# Reading a minibinder's interface with a LIM domain protein

The starting design is an 83-residue minibinder that sits against a LIM zinc-binding domain-containing protein mainly through its fourth helix and the loop leading into it. All structures and binding outcomes here are computed predictions, not assay measurements.

Target: MGLFSRKPSFCTICDKELTHKHKPKREWNIKGPLCGECHFEKQKEYYEGKVRQPCVECGKTQKITDLWEPRWQWDMEGLLCKPCFDKKEESHGKKKNFCSLCGGKMGLIRYNPKGKWKIDGQLCRKCWDEKKAELG

Starting design: MSKYLEILQKAGVELEEKDGRVSFHDADTSKKAEYADRLLEYVTSPDEANAIVDFVKNNYPYTAGDMIFLKGLITLLIERIQQ

Co-folded model of the target and the binder:
């Protein structure tokens, strides 16, 4: 413990002695660690009004902080404008109307897979019963 | 409203929950240290603090700006918990 006591580290922006080091983002071009407050302020400053990116679906460029993060189920890299996000969200909701195993349209009665089955989404009665017989 | 969102509101964090979405757009970012200090009254471990972020990530659509704000606030809270 004492042998691992390193030289004190200081925030690259405010020179405060650090108890926790925060790594700046590559695009900030800051060489050295930050305290939590400077890191948070830089995140807000950099994203709130200065960085714009295209929507990964339609290409419309807007502030990165107004772009929506895709759901993990969509397996997308990048961010979406609100219209494209809403379209994906609507399609995602419609997939909830179909059995994850057979693809059949489900009505009002839907079955949640057991956690140990590691199936995403919901199942129709037939597929649920078959999976329970197979895996318990 | 979930206990996690209620805790944020009790700390004074302005948030909007509407139509299955949550937004921190109206939160006063200049008060983040003050919010973190107030959150200490309700959150006493890093695991509990991270659960707030995980709850929002798992239950709501959000913008990158919303998540940047929330993660930044929780980082400050965890630093205070560990002081």

Binder Tyr62, Ala64 and Gly65 make backbone hydrogen bonds with target Glu69, Leu67 and Thr65, respectively. Helix 4 then runs past target Tyr47 and Glu37 toward His20 and His22. From outside this segment, binder Arg21 forms a salt bridge with target Asp86, and binder Lys32 another with target Glu41. Every mutation below is in the binder.

## 1. Gln82His

Gln82, near the end of helix 4, hydrogen-bonds to target His20. My guess from the model is that Gln82His leaves binding essentially unchanged. The new ring rests against His20, apparently trading one modest contact for another, and the starting design is retained.

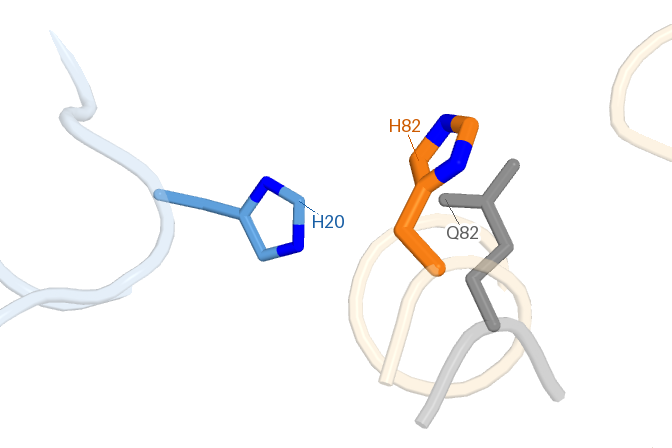
Gln82His beside target His20, with the old side chain in gray, the new one in orange and the target in blue. Each close-up shows one of several predicted models, with close polar atoms joined by dashes; a bond that most other predictions lack is treated as absent in the text.

## 2. Thr63Tyr

In the loop, Thr63 hydrogen-bonds to the backbone of target Thr65 and lies against Asp66 and Trp68. With Thr63Tyr, the predicted association seems to deteriorate, so threonine stays. No reliable pose emerges, but I suspect the site depends on threonine's particular shape and hydroxyl placement, which a long aromatic side chain cannot copy.

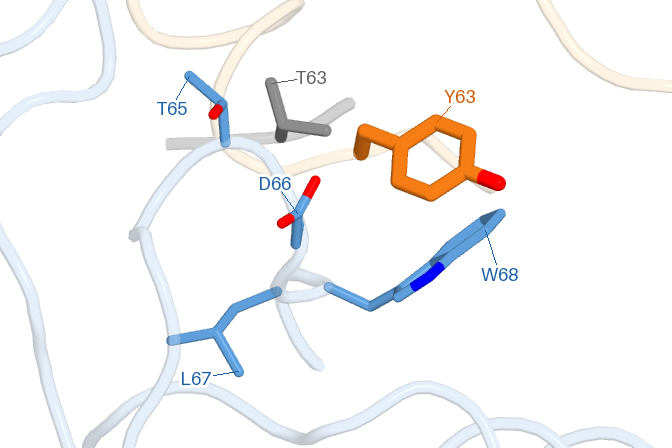
Thr63Tyr with target Thr65, Asp66, Leu67 and Trp68.

## 3. Gly72Phe

Gly72, midway along helix 4, only grazes target Phe40. Compared with the best design so far, Gly72Phe is predicted to roughly preserve affinity. The ring meets target Phe40, Gln43 and Lys44, and binder Ile68 picks up target Tyr46, but binder Lys32 loses its contact with Phe40. The gains and loss may cancel, and the mutation is not kept.

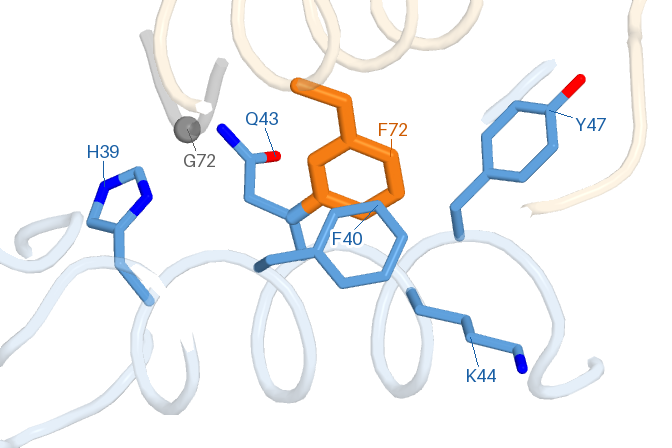
Gly72Phe among target His39, Phe40, Gln43, Lys44 and Tyr47.

## 4. Gln82Leu

Gln82Leu replaces the glutamine that hydrogen-bonds to target His20 with a nonpolar side chain. Predicted binding stays about the same, and glutamine remains. Leucine finds no lasting partner, while binder Tyr62 gains a hydrogen bond to target Glu69. Together with the histidine variant, this suggests that position 82 contributes little.

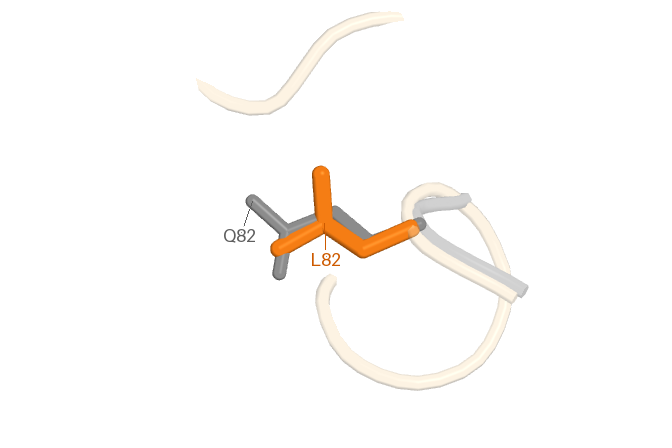
Gln82Leu, with the old binder overlaid on the new pose and no target residue near enough to draw.

## 5. Thr63Ser

Thr63Ser keeps a hydroxyl but removes a methyl group where threonine meets target Thr65, Asp66 and Trp68. With this mutation, the modelled association seems to deteriorate, and it is dropped. The pose is again too uncertain to read. Since both larger and smaller hydroxyl-bearing residues fare worse, I infer that threonine's branch matters, for packing or for holding the loop's shape.

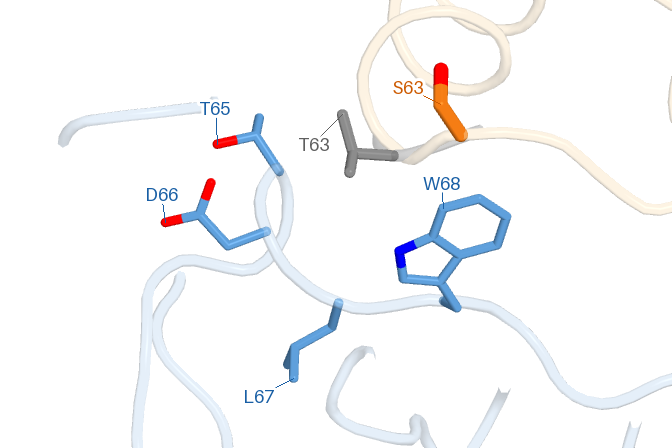
Thr63Ser with target Thr65, Asp66, Leu67 and Trp68.

## 6. Ile68Glu

Ile68, early in helix 4, leans on target Gln43 and Tyr47. Ile68Glu is predicted to reduce affinity relative to the best design so far, so isoleucine stays. There is no trustworthy pose to inspect, but a carboxylate here would plausibly give up nonpolar packing and pay a price for shedding water.

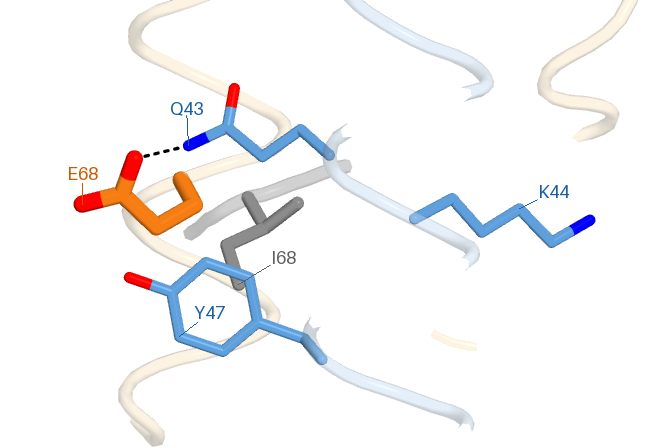
Ile68Glu near target Gln43, Lys44 and Tyr47.

## 7. Gly72Ala

Gly72Ala adds just a methyl where glycine skims target Phe40. My guess, going by the prediction, is that it leaves binding unchanged. Alanine contacts Phe40, while binder Glu79 loses its hydrogen bond to the backbone of target Gly36. Position 72 seems to accommodate small and large side chains without rewarding either, and glycine is retained.

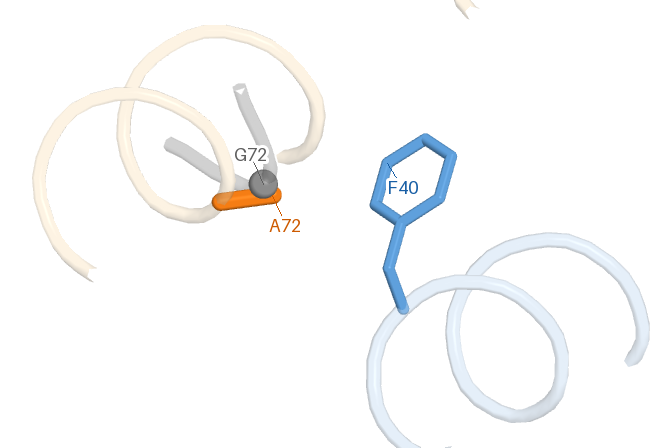
Gly72Ala beside target Phe40.

## 8. Ala33Tyr

Ala33, in helix 2, makes only glancing contact with target Glu37. With Ala33Tyr, the computed association seems to hold. Tyrosine lies against Glu37, but an aromatic ring probably gains little from an acidic neighbor. The starting design is still the best so far.

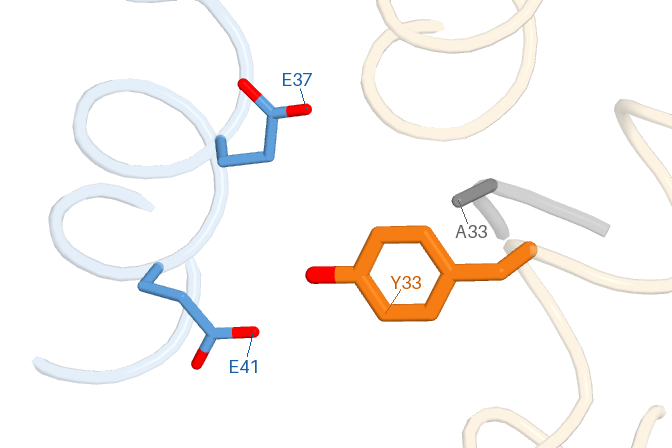
Ala33Tyr near target Glu37 and Glu41.

## 9. Ala64Val

Ala64 sits at the start of helix 4, its backbone hydrogen-bonded to that of target Leu67. Compared with the best design so far, Ala64Val is predicted to enhance affinity greatly, and it is carried forward.

Valine keeps the backbone bond and adds packing against target Ile64 and Leu79. Elsewhere, binder Lys32 gains contact with target Glu37, and binder Glu79 loses its bond to target Gly36. The likely explanation is that two extra methyl groups fill a hydrophobic patch that alanine cannot reach, burying nonpolar surface right beside the backbone pairing.

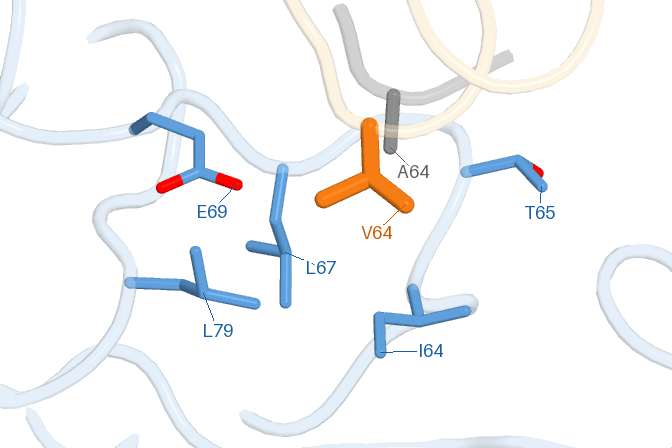
Ala64Val among target Ile64, Thr65, Leu67, Glu69 and Leu79.

## 10. Glu79Tyr

Late in helix 4, Glu79 rests against target His20 and His22 and hydrogen-bonds to the latter. My reading of the model is that Glu79Tyr weakens binding severely, so glutamate stays. Tyrosine merely brushes target Lys16, and the pose shifts. Binder Val64 gains target Thr65, but binder Thr29 loses target Lys44, and binder Lys32 loses target Glu37 and Phe40. A carboxylate by the histidines probably helps fix the binder's orientation.

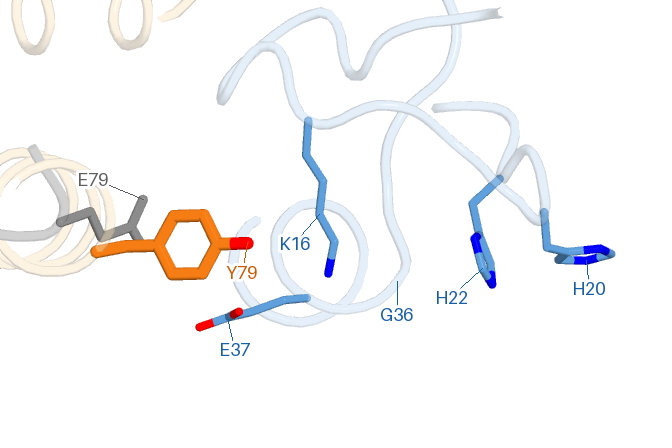
Glu79Tyr with target Lys16, His20, His22, Gly36 and Glu37.

## 11. Leu76Ser

Leu76, in helix 4, covers target Gly36, Glu37 and Phe40. With Leu76Ser, the predicted association seems to deteriorate, and leucine is retained. Serine touches and hydrogen-bonds to Glu37, while binder Tyr62, Val64 and Ile68 add contacts with target Glu69, Thr65 and Phe40, respectively. These apparently cannot replace the nonpolar cover that leucine gives the target helix.

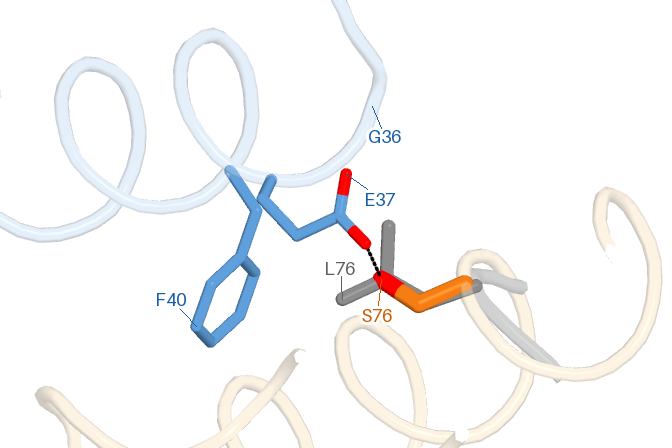
Leu76Ser against target Gly36, Glu37 and Phe40.

## 12. Pro61Gly

Pro61, in the loop before helix 4, nestles against target Trp68 and Phe85. Pro61Gly is predicted to enhance affinity over the best design so far, and it joins Ala64Val.

Glycine itself hardly reaches target Trp68, Arg71 and Phe85. However, the backbones of binder Gly20 and Asn58 now hydrogen-bond to target Arg71 and Trp72, respectively, and binder Arg21 adds a salt bridge to target Glu89. Binder Thr63 loses contact with target Leu67. I suspect that removing the rigid ring lets the surrounding parts of the binder settle closer.

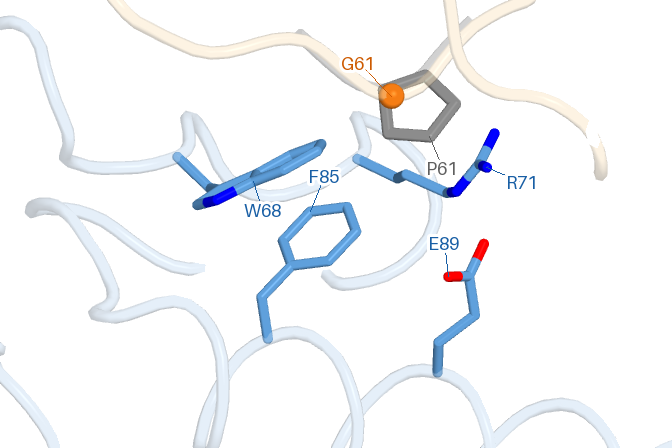
Pro61Gly with target Trp68, Arg71, Phe85 and Glu89.

## 13. Lys32Ile

Lys32, in helix 2, lies along target Glu37 and Phe40 and forms a salt bridge with Glu41. My guess from the prediction is that Lys32Ile strengthens binding, and it is carried forward.

Isoleucine keeps only the Phe40 contact. Binder Thr29 now meets that ring too, while binder Glu79 loses its packing against target His22. A compact hydrophobe probably suits Phe40 better, and a salt bridge may be worth little where water competes for both charges.

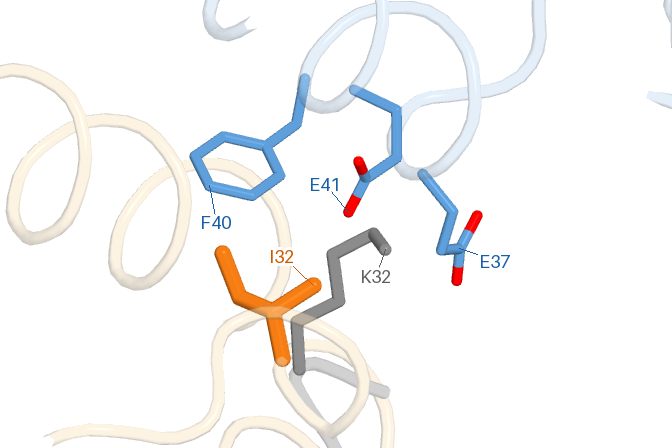
Lys32Ile near target Glu37, Phe40 and Glu41.

## 14. Glu79Asp

Glu79Asp shortens the acid that touches target His20 and hydrogen-bonds to His22. With this mutation, the modelled association seems to hold, and glutamate remains. Aspartate preserves both interactions. Set beside the tyrosine variant, this suggests that the carboxylate matters more than its exact reach.

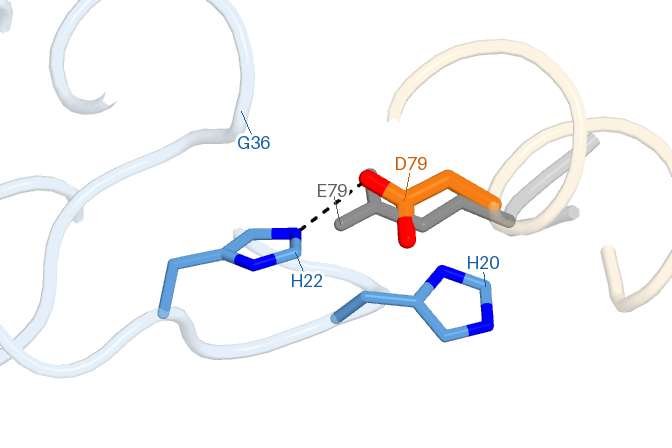
Glu79Asp with target His20, His22 and Gly36.

## 15. Ala33Gly

In the best design so far, Ala33 sits against target Glu37. Ala33Gly is predicted to roughly preserve affinity and is not adopted. Glycine all but loses the contact. With tyrosine also neutral earlier, packing at this position appears to count for little.

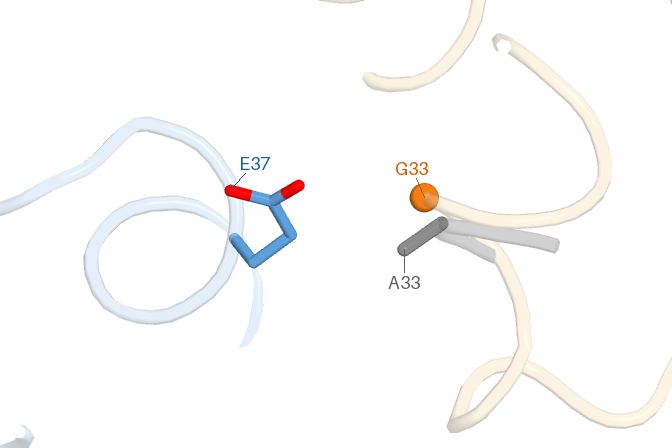
Ala33Gly beside target Glu37.

## 16. Gln9Asn

Gln9, in helix 1, has no persistent contact with the target. I expect from the model that Gln9Asn leaves binding unchanged, and glutamine stays. Asparagine makes no lasting contact either, as seems reasonable for a conservative change away from the interface.

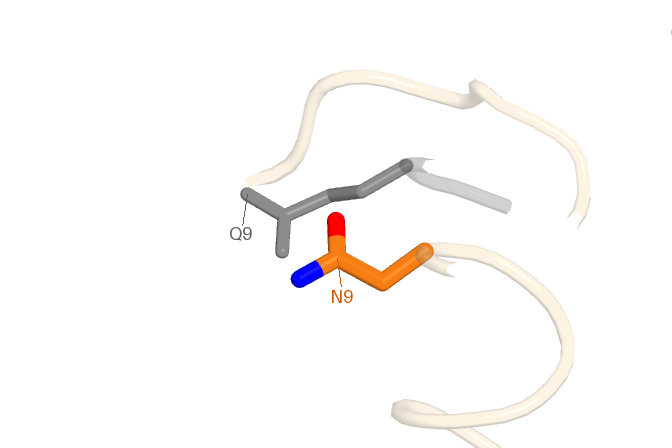
Gln9Asn, with no target residue near enough to draw.

## What this target wants from a binder

The best design overall carries Lys32Ile, Pro61Gly and Ala64Val. It is predicted to bind far better than the start, with a confidently modelled interface.

Final design: MSKYLEILQKAGVELEEKDGRVSFHDADTSKIAEYADRLLEYVTSPDEANAIVDFVKNNYGYTVGDMIFLKGLITLLIERIQQ

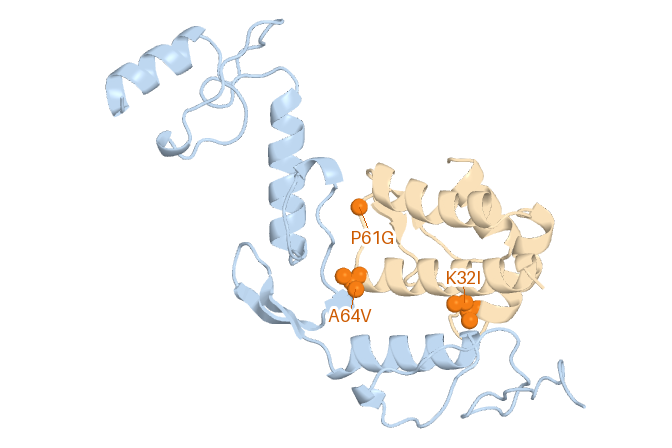
The final complex, with the target in pale blue, the binder in pale orange and the side chains that differ from the start as orange spheres.

The predictions favor backbone pairing through binder positions 62, 64 and 65, supported by threonine at 63 and, above all, a small branched hydrophobe at 64 facing target Ile64 and Leu79. They prefer glycine to proline at binder position 61, which appears to let Gly20, Arg21 and Asn58 make additional polar contacts.

They also favor aliphatic side chains at binder positions 32, 68 and 76, against target Phe40, Tyr47 and the Gly36–Glu37 surface, respectively, and an acid of either length at 79 for target His20 and His22. They disfavor tyrosine or serine at binder position 63, an acid at 68, a small polar residue at 76 and a bulky aromatic at 79. Binder positions 9, 33, 72 and 82 seem indifferent to the substitutions tried, even those that add contacts.